Mutating a helical minibinder against prephenate dehydratase

The target is prephenate dehydratase from Lactobacillales: MMKIGYQGVPGSYSETALQEYKHAHKLQDVTAIGYSSFKALIDEIEDGHLDLIVIPVENSTTGLIARTVDLLRYRSLVAIDENYQSIQHYLWGLEKSEINTITEAYSHPEALSQCDTFFANHPHITAKAYEDTAKSAQFIAEEGSIHQAALASKRAGELYGLKQLAASVQTESMNTTRFYIMAPNEKVTLKGDILSLYIETKHESGALAKLLQVFTLFDCNMESLNARPIAGKPFTYGFFMEVDVSKSTVPFELLWQTLEQVSEHLQVLGRFDSALTNKKG

The starting binder is a 94-residue miniprotein: DDEFDEDDEEYRELREEFIDFFEEVAREYGLDPDEPELQKLLEEMLELMKELYRIFARRARGSGRYDPRQMRMMKRLLEQMLRDEIEEIAEERQ

Structure prediction before any mutation:
């Protein structure tokens, strides 16, 4: 019995990413376990109670998700795959609900803000903050009135048996969240063209440039690079990087040893093939 | 340095945009961009920009596969670090 953890409840985008991973790899006998916080999720896999976790790391609109990636520092967890979820907001109500009689729409504040044109076009509907999009759908299904609706994903509305009152009500059409599928490092063999790293540079002039030149020297393409402050000291940063190593001119071991020589701290966060390209080349 | 001309039009435009951004952020936090501590920060960031530009600009122009994403990555990183540094200076003075 494989146990895969995520943060949230059934119908969340994290749970949807889990289900897609399960189906894509034809996994049998999977138990999906939701947690109330990312810290609880990470503690459980580190304690050996989970085989995998699904955790969001980046959003196309807001960039790196600091509150999750910061928790990955100094852990022995590695991404073995990634999954992209298109963020689509639907308006959901009870069977007898109609959009013209809805007076309140519940969802996470971020989802509500992403639908501001919808609310401007429906001034009779008041946006109401709730802790989670999937939980707002659950709330409407279990306790809502015919005048109350939820903004949530298609999966969440269908899972909780709600009536679709409107489709794709978000103001901007392109919003994607990227998830890591992570395992304990000691339980996997790292493979794939994308190398995900967390790196701390040495406290000296030119340290970041020297580090990046290693990748250039070995023909490794930088796919993403983000800085996160450490301990509040000036010019003290950790860097989250993803690098395509498929065209590297050297064996991985030499790349790794060279990176170690120019870094204060070097941590693998993952190795996997890009989910955006099913074929290399 | 030797393969890099500071009179390069693209670099000069990037440098001027970054200096404008620096002054804007400094004023946003109520700091005088001309004071010594902030000018030292700017000098350090411009040196970093020059080093990163050499890395990312050459790959973008000479690889046969131009990818402007790497230039955008560089700009975003520098702006992120600059804003964090200016915010820290402002908080320490309060």
């Amino acid at each position: 019995m494989m146990k895969i953890g995520y943060q949230g409840v059934p119908g969340s985008y994290s749970e949807t990413a889990l289900q897609e991973y399960k189906h894509a790899h034809k996994l049998q006998d999977v138990t999906a376990i939701g947690y109330s916080s990312f810290k609880a999720l990470i503690d459980e896999i580190e304690d050996g109670h989970l085989d995998l976790i699904v955790i969001p790391v980046e959003n196309s609109t807001t960039g790196l998700i600091a509150r999750t990636v910061d928790l990955l520092r100094y852990r022995s967890l590695v991404a073995i795959d990634e999954n992209y979820q298109s963020i689509q907001h639907y308006l959901w109500g009870l069977e007898k609900s109609e959009i013209n009689t809805i007076t309140e729409a519940y969802s996470h504040p971020e989802a509500l803000s992403q639908c501001d044109t919808f609310f401007a076009n429906h001034p009779h509907i008041t946006a109401k903050a709730y802790e989670d999009t999937a939980k707002s759908a659950q709330f409407i299904a279990e306790e809502g009135s015919i005048h109350q609706a939820a903004l949530a994903s298609k999966r969440a509305g269908e899972l909780y048996g709600l009536k679709q009152l409107a489709a794709s009500v978000q103001t901007e059409s392109m919003n994607t969240t990227r998830f890591y599928i992570m395992a304990p490092n000691e339980k996997v063999t790292l493979k794939g063209d994308i190398l995900s790293l967390y790196i701390e540079t040495k406290h000296e002039s030119g340290a970041l440039a020297k580090l990046l030149q290693v990748f250039t020297l070995f023909d490794c393409n930088m796919e993403s690079l983000n800085a996160r402050p450490i301990a509040g000291k000036p010019f003290t940063y950790g860097f989250f990087m993803e690098v395509d190593v498929s065209k590297s001119t050297v064996p991985f071991e030499l790349l790794w040893q060279t990176l170690e020589q120019v870094s204060e701290h070097l941590q693998v966060l993952g190795r996997f093939d890009s989910a955006l390209t099913n074929k290399k080349g | 340095d030797d393969e890099f001309d500071e009179d390069d039009e693209e670099y000069r435009e990037l440098r001027e945009e970054f200096i404008d951004f620096f002054e804007e952020v400094a004023r946003e936090y109520g700091l005088d961009p001309d004071e010594p501590e902030l000018q030292k920060l700017l000098e350090e960031m411009l040196e970093l920009m020059k080093e990163l530009y050499r890395i990312f600009a050459r790959r973008a122009r000479g690889s046969g596969r131009y990818d402007p994403r790497q230039m955008r990555m560089m700009k975003r990183l520098l702006e992120q670090m600059l804003r964090d540094e200016i915010e820290e200076i402002a908080e320490e003075r309060q």

The site comprises a target helix around L208 to T216, a neighbouring strand from M222 to P229, and an aromatic patch that includes F235, Y237 and F239. The binder's second helix lays L52, I55, F56 and R59 against the target helix and reaches F235 with L41 and E44. Its third helix follows the strand with R69, M73, L77 and Q80, then meets the aromatic patch with M81 and E85.

All structures and binding effects here are computed, and none is measured. Each round mutates the best design so far, called the reference, and is compared with it.

Round 1. The mutations are R to Q at position 59, R to Q at position 65 and R to W at position 69. For this variant, the interface is predicted to bind worse. Binder R59 packs on target T216 and hydrogen-bonds to N221, whereas Q59 only grazes Q213. Binder R69 forms a salt bridge with target E223, which W69 trades for packing on M222. Position 65 has little contact to lose. Elsewhere, binder L41 and E44 leave target F235, and binder M73 leaves E223. The lost salt bridge is a plausible cost, but the mutations cannot be separated.

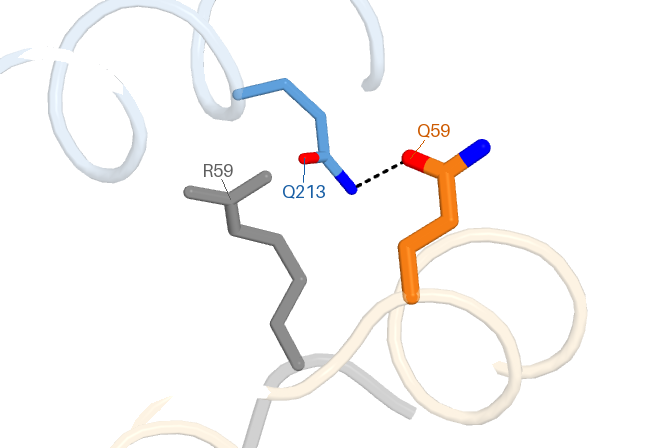
R to Q at position 59 near target Q213, with the old binder overlaid on the new pose, the old side chain gray, the new one orange and target residues blue. The close-ups each come from a single predicted structure, whose polar contacts are dashed; some don't hold up in repeat predictions, and the text doesn't count them.

Round 2. Bearing E to F at position 51, R to Q at position 69 and M to S at position 73, the binder is predicted to bind much less strongly. It finds no reliable placement, so only the old contacts can guide us. Binder E51 merely brushes target G206 and A209, but R69 pairs with E223 and M73 lies along the strand from M222 to L225. Glutamine lacks the charge and serine the nonpolar bulk, so the third helix may lose its hold here.

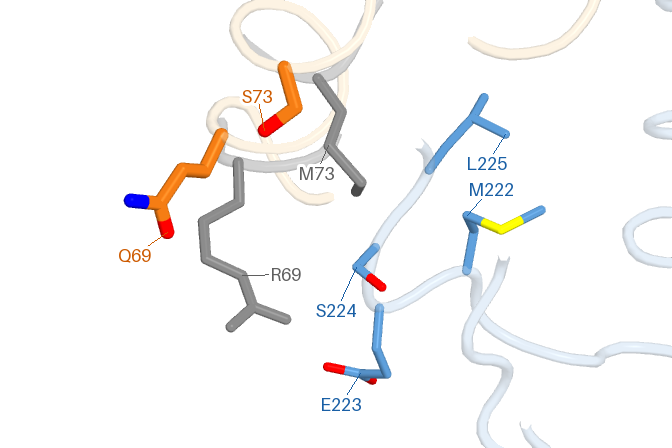
M to S at position 73 and R to Q at position 69, overlaid on the earlier pose beside target M222 to L225.

Round 3. Against the reference, E to D at position 85 likely wins on binding by a wide margin. Binder E85 packs on target F235 and hydrogen-bonds to its backbone and to Y237. D85 gives up the bond to F235 but packs on both aromatic residues and hydrogen-bonds to Y237, now through backbone as well. Binder E88 comes onto target P234 and F235, and binder I89 onto F235, while L41 and E44 let go of it. The charge is unchanged, so I infer that the shorter side chain lets the third helix settle closer to the patch. This variant becomes the reference.

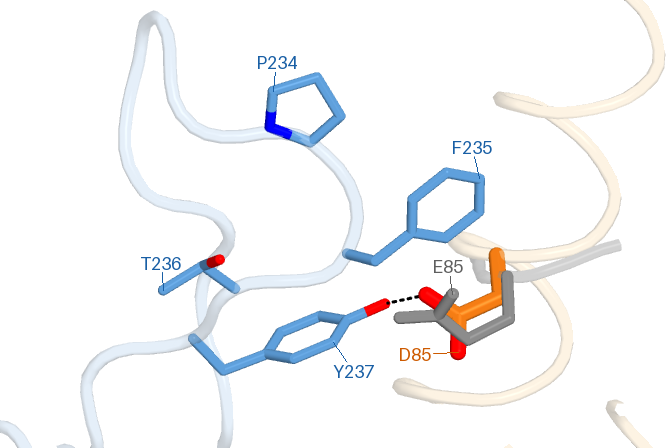
E to D at position 85, with target P234, F235, T236 and Y237.

Round 4. With M to I at position 73 and M to F at position 81, the predicted interface is far weaker, and no trustworthy pose emerges. In the reference, binder M73 covers target M222 to L225, while M81 packs on A227 and Y237 and makes a backbone hydrogen bond with the latter. Both replacements are hydrophobic but less pliable than methionine. Either could fit poorly, and this round cannot say which.

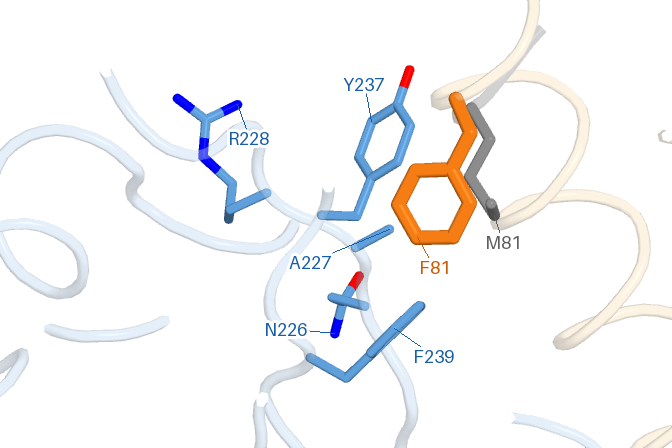
M to F at position 81, overlaid on the earlier pose among target N226, A227, R228, Y237 and F239.

Round 5. Carrying L to K at position 48, E to Q at position 51 and L to E at position 52, the binder is expected to bind much less strongly. Binder L48 only skims target L208, and K48 makes no lasting contact. Q51 gains a hydrogen bond to target S205. E52 keeps the leucine's packing on L208, adds G206, and hydrogen-bonds to the backbone of L208 and A209. However, the pose shifts. Binder I55 and F56 gain contacts on and beside the target helix, while R69 loses its salt bridge and M73 leaves E223 and S224. The new bonds apparently do not repay the loosened grip on the strand.

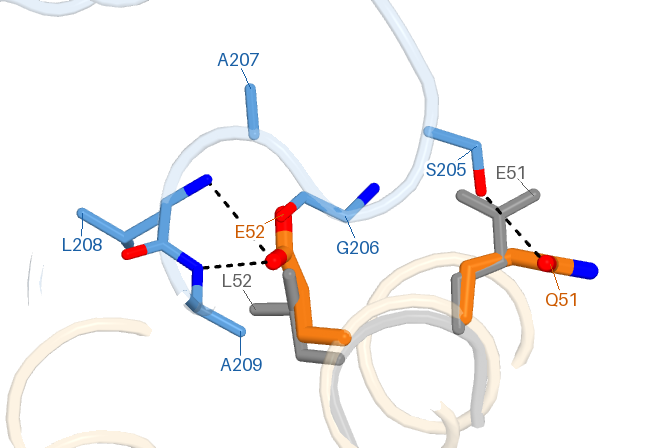
L to E at position 52 and E to Q at position 51 beside target S205 to A209, with the old binder overlaid on the new pose.

Round 6. Against the reference, I to L at position 55, M to S at position 73 and I to F at position 89 together likely lose heavily, leaving the binder's placement uncertain. Binder I55 normally packs on target A209 and Q213, M73 on the strand, and I89 on F235, so all three parts of the site are disturbed. Serine at 73 is shared with round 2 and is a natural suspect, though never tested alone.

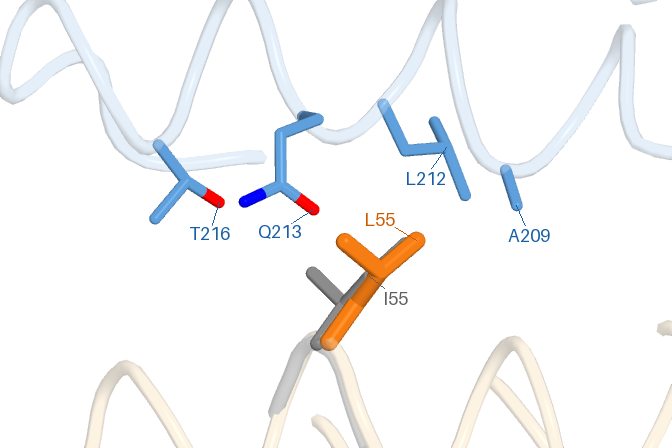
I to L at position 55, overlaid on the earlier pose against target A209, L212, Q213 and T216.

Round 7. For the variant with R to E at position 59, predicted binding is about the same. In this reference, binder R59 packs on target T216 and forms a salt bridge with D219, while E59 only brushes T216 and N221. Since even a charge reversal is tolerated, that bridge probably contributes little, as is common for ion pairs exposed to water. The reference keeps R59.

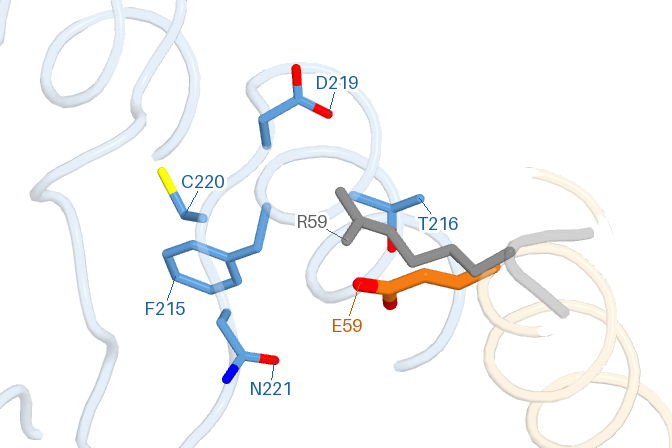
R to E at position 59, near target T216, D219 and N221.

Round 8. Bearing L to A at position 77, the binder is predicted to bind far less strongly. Binder L77 reaches target L225, N226, A227 and F239, whereas alanine reaches only L225. Further along the helix, binder E92 loses its packing on F235. In this setting, the truncation probably leaves a gap in the middle of the interface that nothing else makes up for.

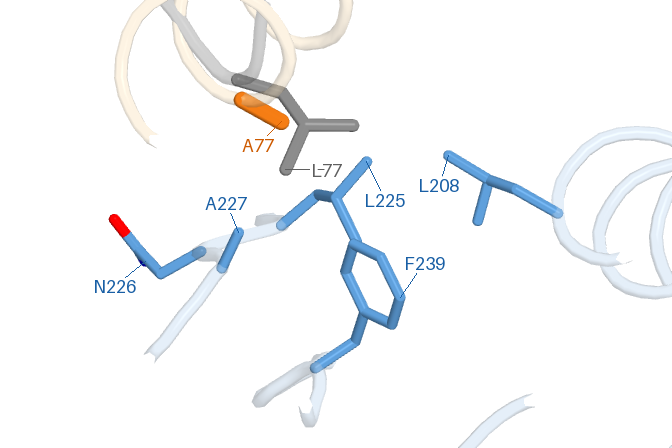
L to A at position 77, with target L208, L225, N226, A227 and F239.

Round 9. Against the reference, E to S at position 51, I to Y at position 55 and M to W at position 73 likely lose by a large margin. No dependable complex is modelled. Binder E51 is peripheral, but I55 and M73 already lie against the target's helix and strand. Large aromatic rings at these positions may hold the two proteins apart.

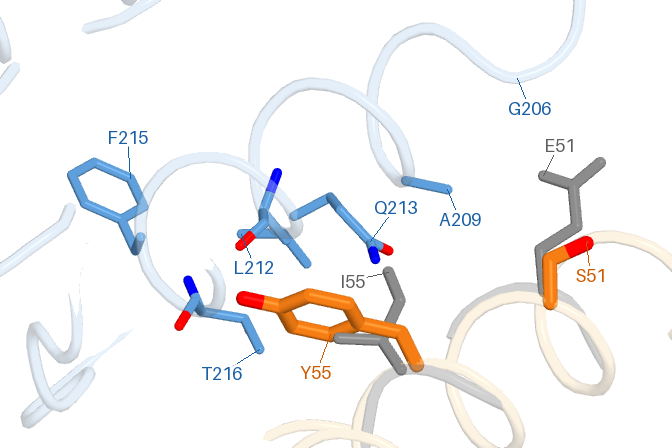
I to Y at position 55 and E to S at position 51, overlaid on the earlier pose near target G206, A209, L212, Q213 and T216.

Round 10. With E to R at position 51, D to K at position 85 and I to A at position 89, the interface is predicted to be much weaker, and the pose is unresolved. Lysine is long and positive where binder D85 offers a compact hydrogen-bond acceptor to target Y237. Alanine removes most of the side chain that I89 rests on F235. Damage at the aromatic patch seems a likelier cause than the change at the marginal position 51.

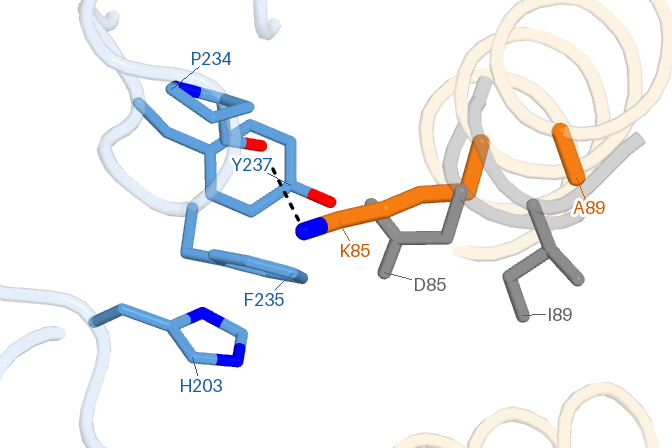
D to K at position 85 and I to A at position 89, with target H203, P234, F235 and Y237.

Round 11. Carrying R to L at position 69 and D to E at position 85, the binder is expected to bind much less strongly. L69 has no persistent contact to replace the salt bridge with target E223. E85 still packs on and hydrogen-bonds to Y237, but it leaves F235, as do binder I89 and E92. Binder I55 picks up target T216. This largely mirrors round 3 and supports the shorter acid at 85, though the missing arginine may add to the loss.

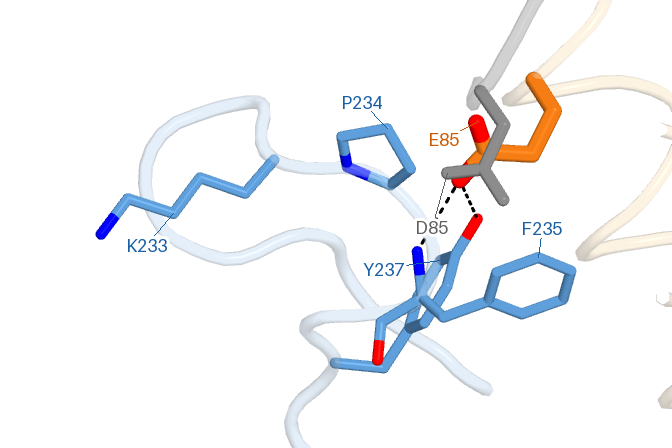
D to E at position 85, with target K233, P234, F235 and Y237.

Round 12. Against the reference, L to E at position 48, L to A at position 77 and D to I at position 84 likely win on binding. Where binder L48 grazed target L208, E48 packs on G206 and hydrogen-bonds to the backbone of G206, L208 and A209. This is the start of the target helix, where free amide groups suit a carboxylate. I84 keeps the aspartate's packing on target P229 and Y237 and extends it to A227 and R228. A77 again reaches only L225, and binder M81 loses A227 and its backbone bond with Y237. Since A77 alone was predicted to be costly, its companions presumably compensate, perhaps with I84 covering A227 in place of L77. All three mutations are carried forward.

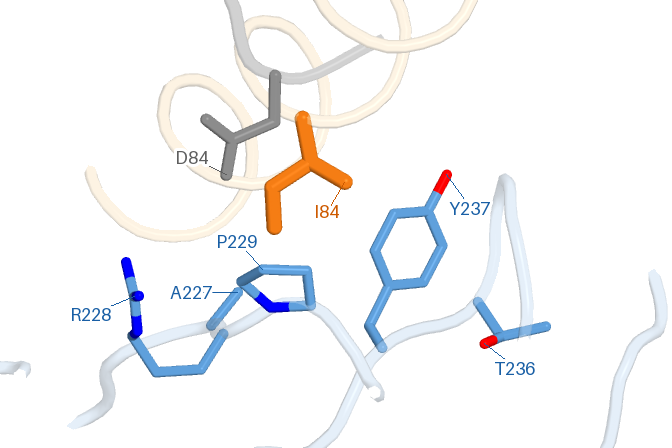
D to I at position 84, with target A227, R228, P229, T236 and Y237.

Round 13. For the variant with L to A at position 41 and R to F at position 58, the interface is predicted to bind better. Position 41 has no regular target contact before or after, and F58 lacks even the arginine's light touch on target Q213. Binder F56 gains packing on target L212 and Q213, while I55 leaves A209 and R59 leaves T216. The mutated residues' own contacts do not explain the gain, which may come from a reseating of the second helix. Both mutations enter the reference.

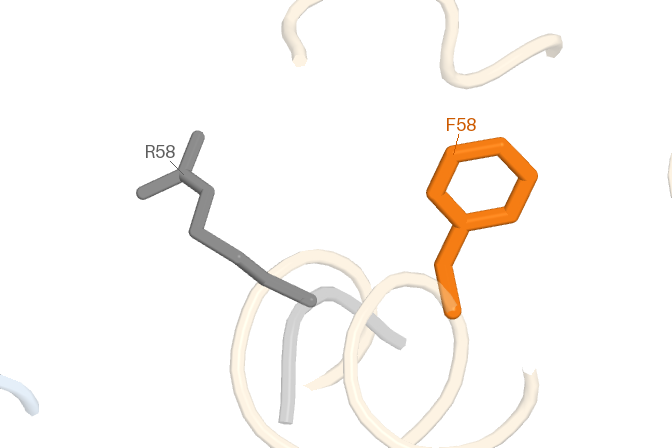
R to F at position 58, with the old binder overlaid on the new pose and no target residue close enough to draw.

Round 14. Bearing E to D at position 48 and L to F at position 52, the binder is predicted to bind less strongly. In the current reference, binder E48 only brushes target G206 to A209, so its earlier hydrogen bonds are not a fixed feature. The shorter D48 grazes just G206. F52 adds target L208 to the leucine's contact with A209. Reduced reach at 48 or an awkward ring at 52 could account for the loss.

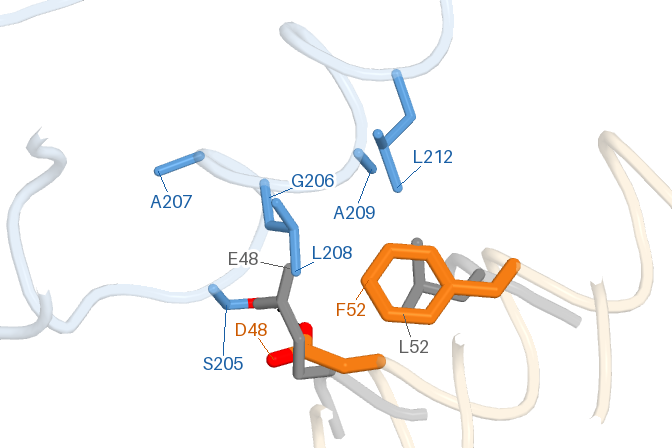
L to F at position 52 and E to D at position 48, with target S205 to A209 and L212.

Round 15. Against the reference, L to Y at position 52 with E to D at position 92 likely loses on binding. Y52 keeps target A209 and adds L212, but the shorter D92 no longer packs on F235 as E92 does, and binder M74 comes off target M222. The ring may prop the interface open, although the lost contact with F235 could equally be responsible.

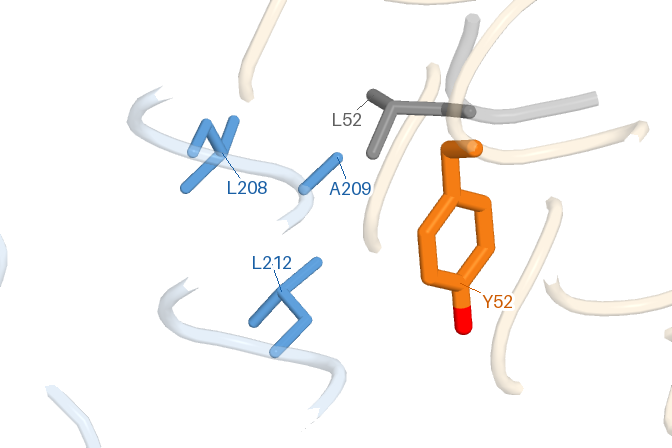
L to Y at position 52, with target L208, A209 and L212.

Round 16. For the variant with E to Q at position 51, the modelled interface binds essentially no differently. Binder E51 skims target A209, and Q51 skims G206. Charge appears to matter little at this rim position, which suggests that the loss in round 5 came from its other mutations. The reference stands.

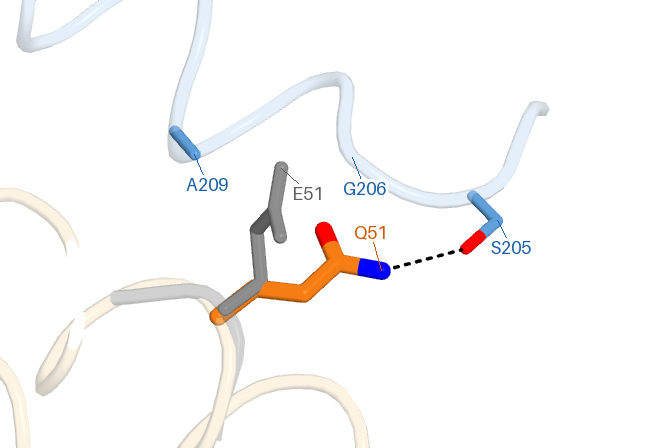
E to Q at position 51, near target S205, G206 and A209.

Round 17. Bearing M to I at position 73, the binder is predicted to bind with about unchanged strength. I73 keeps the methionine's packing on target M222, E223 and S224 and adds L225, while binder R65 gains a salt bridge with target D219. These additions bring no clear benefit, so M73 stays. Tolerance of isoleucine points to F81 as the problem in round 4, although the reference has changed since then.

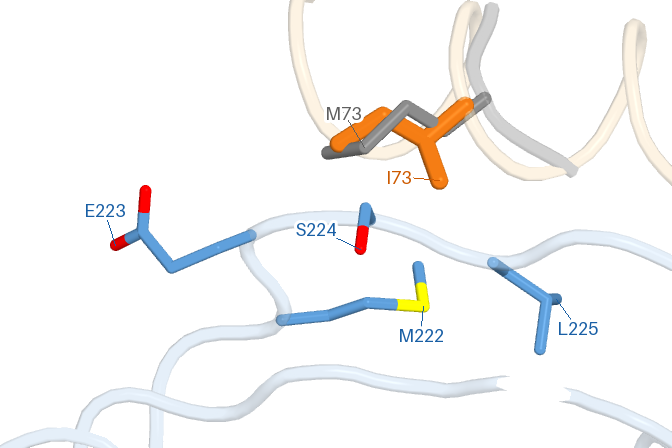
M to I at position 73, along target M222 to L225.

The best design overall is the one from round 13. It carries A41, E48, F58, A77, I84 and D85, has a confidently modelled interface, and is predicted to bind far better than the start.

Its sequence is: DDEFDEDDEEYRELREEFIDFFEEVAREYGLDPDEPELQKALEEMLEEMKELYRIFAFRARGSGRYDPRQMRMMKRALEQMLRIDIEEIAEERQ

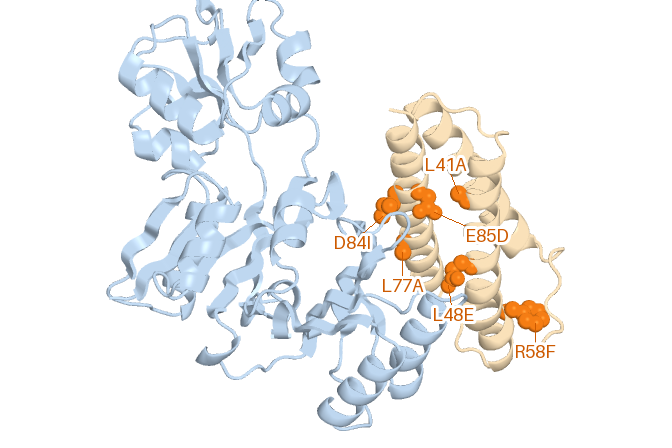
The final complex, with the target pale blue, the binder pale orange and side chains that differ from the start as orange spheres.

The predictions favor a binder whose third helix follows the target strand and sits close against the aromatic patch. The clearest preference is for aspartate at binder position 85, hydrogen-bonded to target Y237. Around it, binder M81 packs on Y237 and F239, a branched hydrophobe at 84 covers R228, P229 and Y237, and E88, I89 and E92 gather on F235. Along the strand, the favored arrangement has methionine or isoleucine at binder position 73, with Q70 and Q80 supplying hydrogen bonds and M74 bridging target L212 and M222. Position 77 favors leucine unless there is compensation, as in the design with E48 and I84. On the target helix, the favored design packs binder L52, I55 and F56, with E48 near the helix's first turn.

The predictions argue against glutamate at binder position 85. On weaker evidence from combined mutations, they also disfavor lysine there, serine at 73, replacing R69 or I89, an acid at 52, and aromatic rings at 52, 55, 73 or 81. Positions 51 and 59 each tolerate the change of charge tested alone. Extra contacts at one residue are a poor guide, and the predictions tend to favor designs that keep the helix, strand and aromatic patch engaged together.